Nanobody variants against a Streptomyces YncE family protein

Target, a YncE family protein from Streptomyces (possibly a single domain): MHLTSTGKLLAGEVRMEPDPVSRLGRHAPGRLTVFSAGTRRQLGELEVGLCPLTITSSPDGRIAYVSCVASSTVDIVDLQTLRGLARLDIAKLGEPGAHGLAYIPRPA

Starting nanobody, numbered sequentially along the chain: EVKLVESGGGLVQPGGSLRLSCAASGSNFRNLFVGWYRQTPGKQRDLVADININGNTEYGDSVKGRFTISRDNTKNTVYLQMNSLKPEDTAVYYCYGLTGSLEEYWGQGTQVTVSS

Folding the sequences together gives this model.
């Protein structure tokens, strides 16, 4: 769980679903849930990549970075709208030519 | 940016009634999720009641049936009608506002004391 500078608590949920070949199941899209630290209410949620284990936020508290280890991605989330702005493929960022990602959101 | 100002708190005997008001300024009130929280010393703020932009309400379990939240969008004001007051309702009552961009605002609070 991660506390933002704007008083939001961010929780990542690892989700699993049944799999006919594995007793442990398979990863389903994870969930990012946003709570108010002051009220403890859920303010919203959105789907993210597989196995969201690490969450950080921008200094102004407007952007979340959700590291999804099972999909090797980082979801970039606008915390004022609860919308995904981008999903970075960590494996592809190390490849030659990966420099050309279409956009990377800037903090306002 | 939103400014919230509470009024109407005071001392009341058990079984009495009190009406709190919260005047909002500096934002489009019609699009504001508004509510009331209360806090006793040493405890967290607890939900009393809230009302969304469509007029749908939610109440804390301990006040359900006794308290009524309402809003008047023409006066940019939210009200809390408190009936059948008990000593356990003694607290500081805070007005709360939440914008569509999830910005949170709190009033300064108003004391309600229920005591014989």
């Amino acid at each position: 769980m991660h506390l933002t500078s704007t008083g939001k608590l961010l929780a990542g949920e690892v989700r699993m679903e049944p799999d006919p070949v594995s007793r442990l199941g398979r990863h389903a899209p994870g969930r990012l849930t946003v709570f108010s630290a002051g009220t403890r209410r859920q303010l919203g949620e959105l789907e993210v990549g597989l196995c969201p284990l690490t969450i950080t936020s921008s200094p102004d508290g407007r952007i979340a970075y959700v590291s999804c280890v099972a999909s090797s991605t980082v979801d970039i989330v606008d915390l004022q709208t609860l919308r995904g702005l981008a999903r970075l493929d960590i494996a592809k960022l190390g490849e030659p030519g990966a420099h050309g990602l279409a956009y990377i959101p800037r903090p306002a | 940016e939103v400014k919230l100002v509470e009024s109407g708190g005071g001392l009341v005997q058990p079984g009495g009634s009190l009406r709190l008001s919260c005047a909002a300024s500096g934002s489009n009130f019609r699009n504001l999720f508004v509510g009331w929280y209360r806090q006793t010393p040493g405890k967290q703020r607890d939900l009393v009641a809230d009302i969304n932009i469509n007029g749908n309400t939610e109440y804390g379990d301990s006040v359900k049936g006794r308290f009524t939240i309402s809003r008047d969008n023409t006066k940019n004001t939210v009200y809390l009608q408190m009936n059948s007051l008990k000593p356990e309702d003694t607290a500081v009552y805070y007005c709360y506002g939440l914008t569509g961009s999830l910005e949170e605002y709190w009033g300064q609070g108003t004391q309600v004391t229920v005591s014989s």

All structures and all effects on binding described here were predicted by computer, not measured.

1. Tyr96→Gln/Ser101→Gln/Glu104→Asp made predicted binding much weaker. In the parent sequence (the best design so far, here the starting nanobody), these CDR3 residues all touched the target. Tyr96 lay against target Thr39, Ser101 rested on target Gln80, and Glu104 formed a salt bridge with target Lys8 and a hydrogen bond to target Ser36. The variant could not be placed reliably on the target. Losing the aromatic ring or shortening the acid's reach may have mattered, but the changes could not be separated.

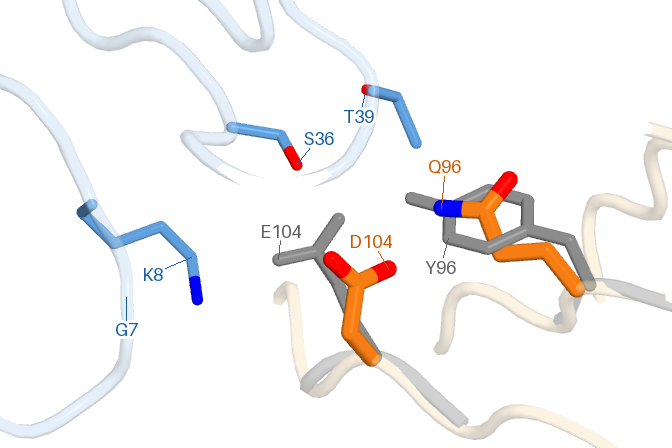
Glu104→Asp and Tyr96→Gln overlaid on the parent pose near target Lys8, Ser36 and Thr39, with old side chains in gray, new ones in orange and target residues in blue. The close-ups each come from a single predicted structure, whose polar contacts are dashed; some don't hold up in repeat predictions, and the text doesn't count them.

2. With Leu98→Met/Ser101→Pro/Leu102→Gly, computed binding fell sharply. In the parent CDR3, Leu98 only grazed target Leu43, while Leu102 packed against target Leu43 and Leu82 and hydrogen-bonded through its backbone to target Lys8. No dependable pose emerged for the variant. Glycine has no side chain to cover those leucines, and proline could have redirected the loop beside target Gln80, though neither was tested alone.

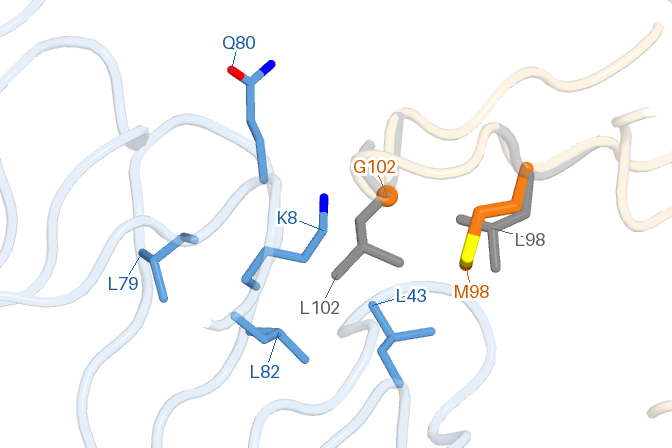
Leu102→Gly and Leu98→Met overlaid on the parent pose near target Lys8, Leu43 and Leu82.

3. Leu102→His alone weakened predicted binding greatly and left the pose uncertain. Histidine could in principle have kept the backbone hydrogen bond to target Lys8, so the side chain was the likelier cause. Its polar ring was probably a poor partner for the hydrophobic patch formed by target Leu43 and Leu82.

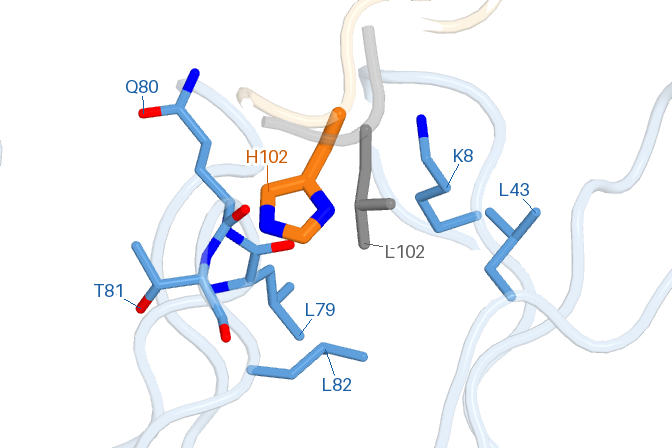
Leu102→His overlaid on the parent pose near target Lys8, Leu43 and Leu82.

4. Phe33→Val, in CDR1, brought computed binding far down. The parent's phenylalanine packed against target Arg41, and the variant had no trustworthy pose. A short, branched hydrocarbon offers arginine neither an aromatic face nor a polar partner, which may explain the loss. It did not follow that only a ring would serve here.

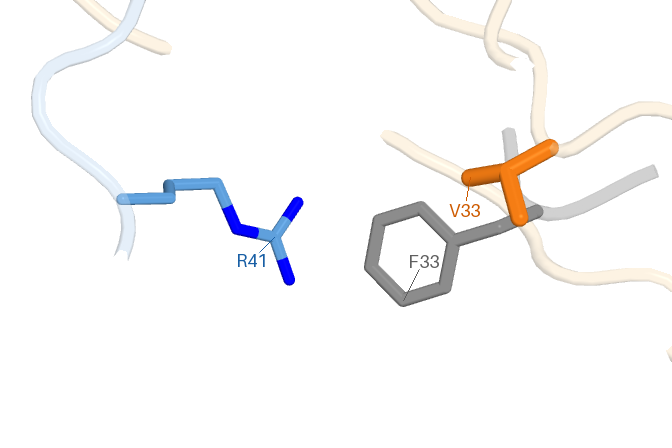
Phe33→Val beside target Arg41.

5. Predicted binding was weaker with Leu102→Glu, although the drop was smaller than with histidine. The variant again lacked a well-defined pose. A carboxylate is costly to strip of water, and it presumably could not replace leucine against target Leu43 and Leu82, even with the positive target Lys8 nearby.

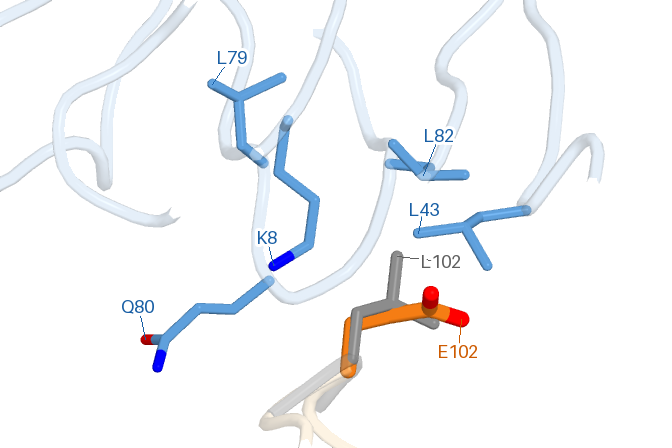
Leu102→Glu overlaid on the parent pose near target Lys8, Leu43 and Leu82.

6. Asp50→Glu/Tyr96→Gln/Ser101→His caused a large fall in computed binding, with no reliable placement on the target. In the parent, Asp50 of CDR2 formed a salt bridge with target Arg41, and glutamate kept that charge on a longer arm. The other changes altered the residues lying on target Thr39 and Gln80. Tyr96→Gln had also appeared in variant 1, which made it a suspect without establishing its role.

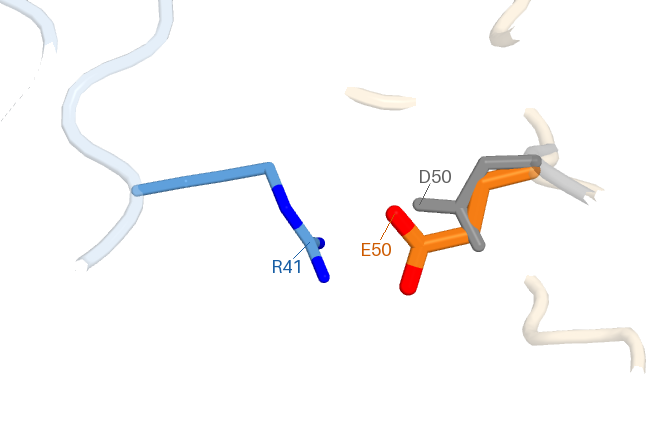
Asp50→Glu overlaid on the parent pose near target Arg41.

7. For Glu58→Gln/Ser101→His/Leu102→Glu, predicted binding was far weaker and the pose was unresolved. Glutamine removed the charge with which Glu58, in CDR2, had paired with target Arg41, and histidine added bulk where Ser101 had met target Gln80. The fall exceeded that for Leu102→Glu alone, suggesting that at least one of these accompanying changes added to the cost.

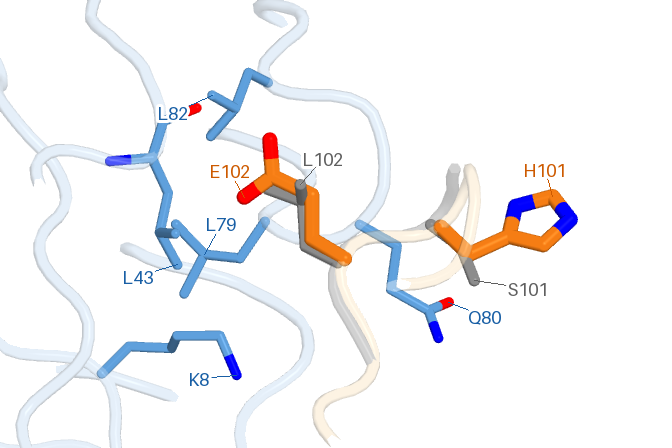
Leu102→Glu and Ser101→His overlaid on the parent pose near target Lys8, Leu43, Gln80 and Leu82.

8. Gly100→Pro made predicted binding stronger, and this variant became the parent sequence. Both glycine and proline at this CDR3 position merely brushed target Gln80, so direct contact did not explain the gain. Proline restricts the backbone far more than glycine does, and it may have held the loop in a shape suited to the target. In the new parent, nanobody Glu103 hydrogen-bonded to target Gln80.

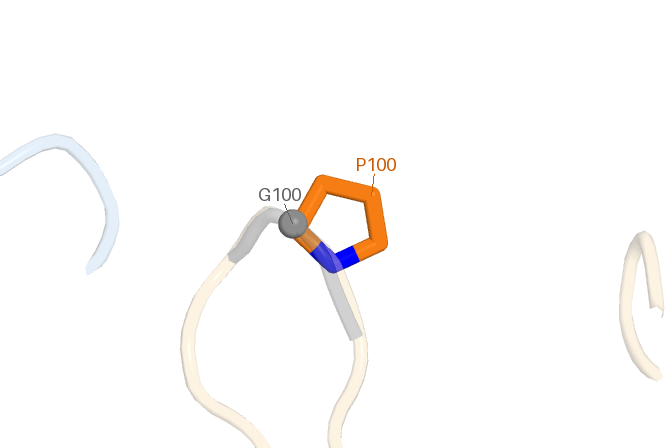
Gly100→Pro, with no target residue close enough to be drawn.

9. Computed binding dropped steeply with Leu102→Tyr/Glu103→Ser/Glu104→Thr. In the parent, Leu102 contacted target Lys8 and Leu82, Glu103 reached target Gln80, and Glu104 engaged target Lys8 and Ser36. The variant gave no credible pose. Serine and threonine are short and uncharged, so they may have been unable to replace the glutamates' polar contacts. The tyrosine's own effect could not be read from this combination.

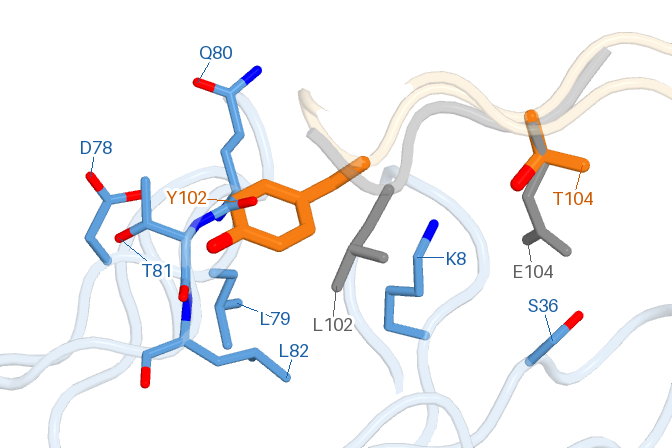
Leu102→Tyr and Glu104→Thr overlaid on the parent pose near target Lys8, Ser36, Gln80 and Leu82.

10. Tyr96→Phe/Leu98→Met/Pro100→Val left predicted binding much weaker, and the nanobody's position became uncertain. The changes removed the hydroxyl from the ring lying on target Thr39, put a more flexible chain near target Leu43, and gave up the recently gained proline. Leu98 and Pro100 had only marginal contact with the target, so the contacts said little about so large a loss. A change in CDR3 shape was one possibility.

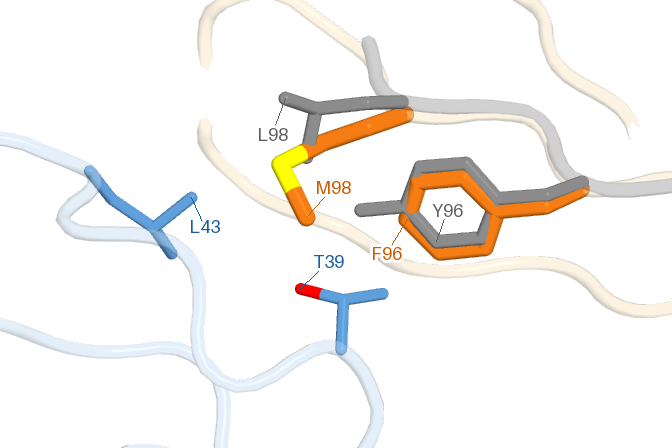
Leu98→Met and Tyr96→Phe overlaid on the parent pose near target Thr39 and Leu43.

11. With Phe33→Asp/Asn54→Asp/Thr99→Asn, computed binding rose greatly, and all three changes were carried into the new parent sequence. Phe33's packing on target Arg41 disappeared, and Asp33 made no persistent contact in its place. Nanobody positions 54 (CDR2) and 99 (CDR3) had no lasting contact with the target before or after. Elsewhere, framework Tyr37 gained a hydrogen bond to target Arg41. Removing the ring may have let the arginine settle differently, and the added negative charge may have suited this arginine-rich region, which would fit the poor showing of uncharged valine at position 33. No single change could be credited.

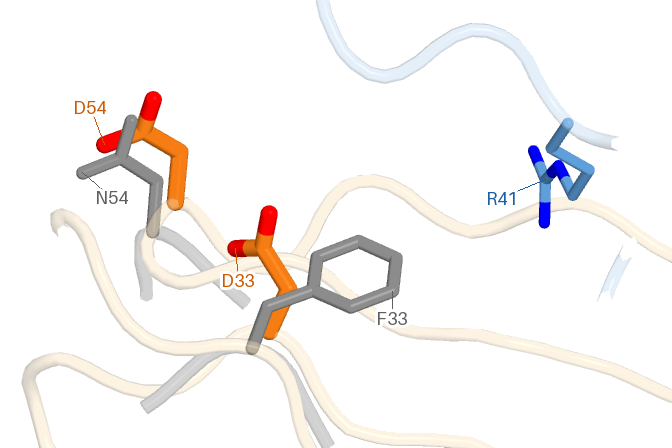
Phe33→Asp and Asn54→Asp with target Arg41.

12. Val34→Met/Glu58→Asn/Glu104→His sent computed binding far down, and no stable placement was found. Val34, in CDR1, had no consistent target contact. Glu58 and Glu104, however, had formed salt bridges with target Arg41 and Lys8, respectively, and Glu104 had also hydrogen-bonded to target Ser36. Losing these acids was a plausible cause, although methionine could also have disturbed the nanobody's own packing.

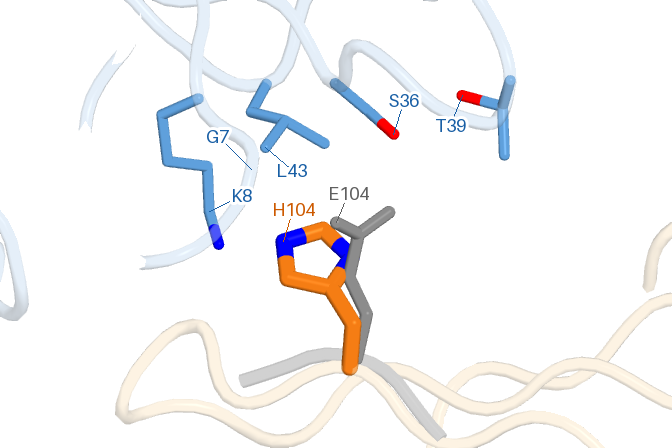
Glu104→His overlaid on the parent pose near target Lys8 and Ser36.

13. Leu102→Tyr on its own left predicted binding about the same, and the parent sequence was retained. Tyrosine kept the backbone hydrogen bond to target Lys8 and the packing on target Leu43 and Leu82, and it also reached target Gln80. Meanwhile, framework Gln44 lost its hydrogen bond to target Arg40, perhaps offsetting the added contact. Tyrosine's broad ring apparently covered the hydrophobic patch in a way that histidine and glutamate could not. This also pointed to the changes at 103 and 104 in variant 9, though that variant had a different parent.

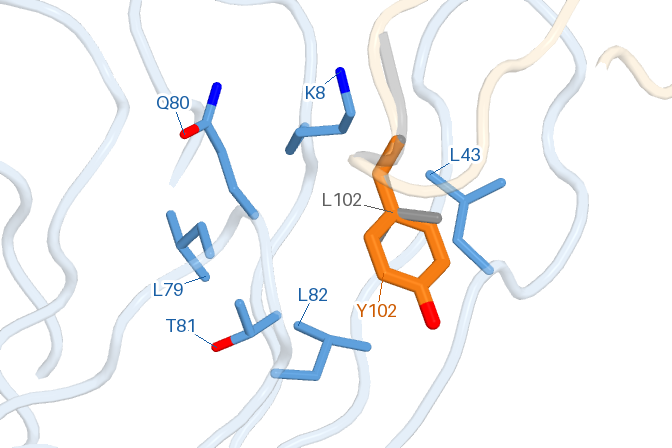
Leu102→Tyr among target Lys8, Leu43, Gln80 and Leu82.

14. Predicted binding became much weaker with Asp50→Gly, and the variant had no convincing pose. The change removed the aspartate's salt bridge with target Arg41, but it also removed the whole side chain and made the backbone more flexible. An empty space near the arginine or a loosened CDR2 could therefore have mattered as much as the charge.

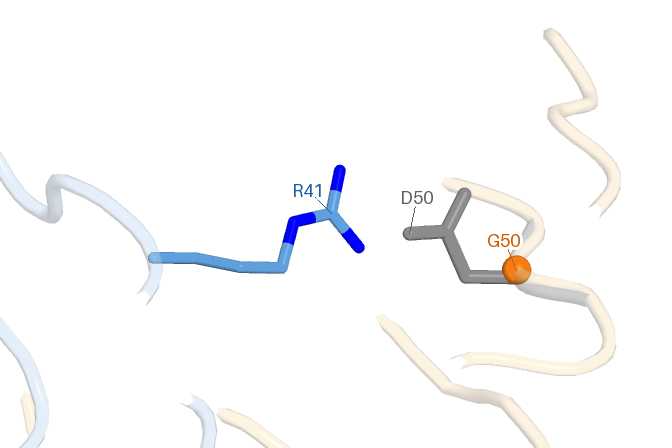
Asp50→Gly overlaid on the parent pose near target Arg41.

15. Asp50→Gln made little difference to computed binding and was not carried forward. The salt bridge with target Arg41 gave way to a glancing contact, and nanobody Tyr37 lost its hydrogen bond to the same arginine. The charge at position 50 thus appeared dispensable in this parent, perhaps because nanobody Glu58 was still available. Set beside the glycine result, this suggested that having a side chain to fill the site mattered more.

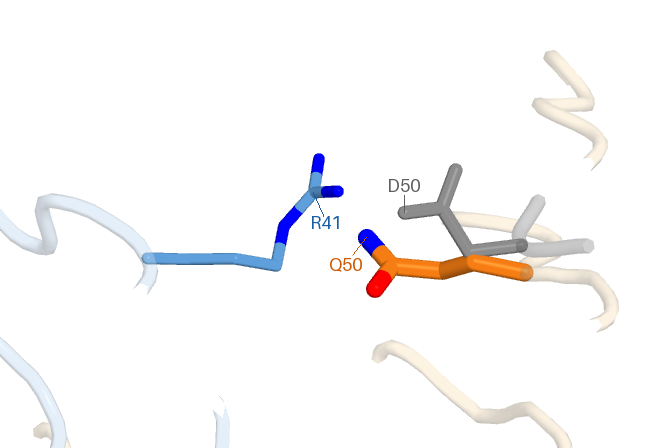
Asp50→Gln beside target Arg41.

16. Glu58→Asn/Leu102→Ile/Glu103→Ala lowered computed binding greatly and left the pose in doubt. Asparagine could not reproduce Glu58's salt bridge with target Arg41, nor alanine Glu103's hydrogen bond to target Gln80. Isoleucine stayed hydrophobic, but it branches closer to the backbone than leucine and may have fitted differently against target Leu43 and Leu82. The share of each change remained unknown.

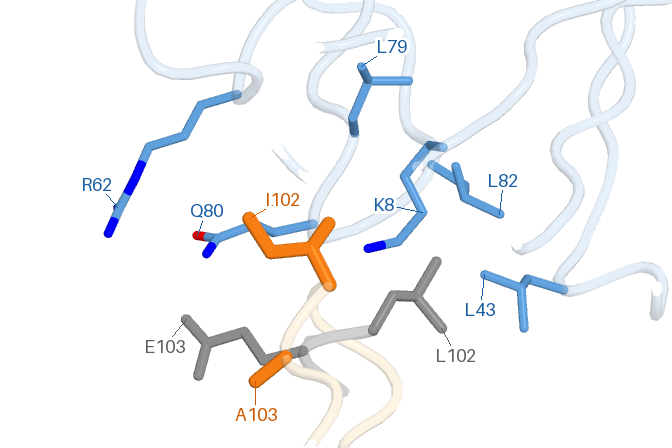
Leu102→Ile and Glu103→Ala overlaid on the parent pose near target Lys8, Leu43, Gln80 and Leu82.

The best design overall was variant 11, which carried Phe33→Asp/Asn54→Asp/Thr99→Asn/Gly100→Pro. Its predicted binding was far stronger than that of the starting nanobody, although the modelled interface was only moderately certain.

Final sequence: EVKLVESGGGLVQPGGSLRLSCAASGSNFRNLDVGWYRQTPGKQRDLVADINIDGNTEYGDSVKGRFTISRDNTKNTVYLQMNSLKPEDTAVYYCYGLNPSLEEYWGQGTQVTVSS

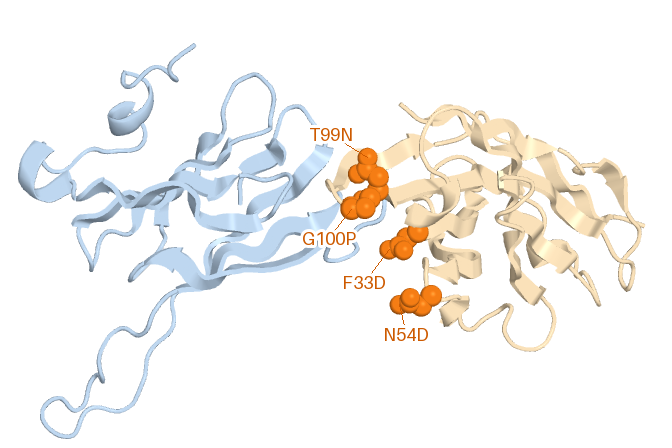
The final complex, with the target in pale blue, the nanobody in pale orange and the side chains that differ from the start as orange spheres.

Against this target, the predictions favor acidic and polar partners for its basic residues, together with hydrophobic cover for its leucines. The nanobody framework carried much of the contact with the target loop from Gly38 to Arg41. Nanobody Tyr37 and Trp106, joined by Tyr96 of CDR3, laid aromatic rings on target Thr39, while nanobody Gln44, Asp46 and the Arg45 backbone held target Arg40. These framework residues were never varied, so their importance was inferred from contacts alone. Target Arg41 was met by nanobody Tyr37, Asp50 and Glu58. Position 50 accepted aspartate or glutamine, and aspartates at 33 and 54 were favored as part of a group with Asn99.

In CDR3, the predictions favor proline over glycine at 100 and a large, mostly hydrophobic side chain at 102, either leucine or tyrosine, against target Leu43 and Leu82. They also support keeping nanobody Leu98 on target Leu43, Ser101 and Glu103 at target Gln80, and Glu104 at target Lys8 and Ser36. Every variant that altered nanobody position 58, 96, 98, 101, 103 or 104 had much weaker predicted binding, but each carried other changes too. The clearest things to avoid, each tested alone, were valine at 33, glycine at 50, and histidine or glutamate at 102.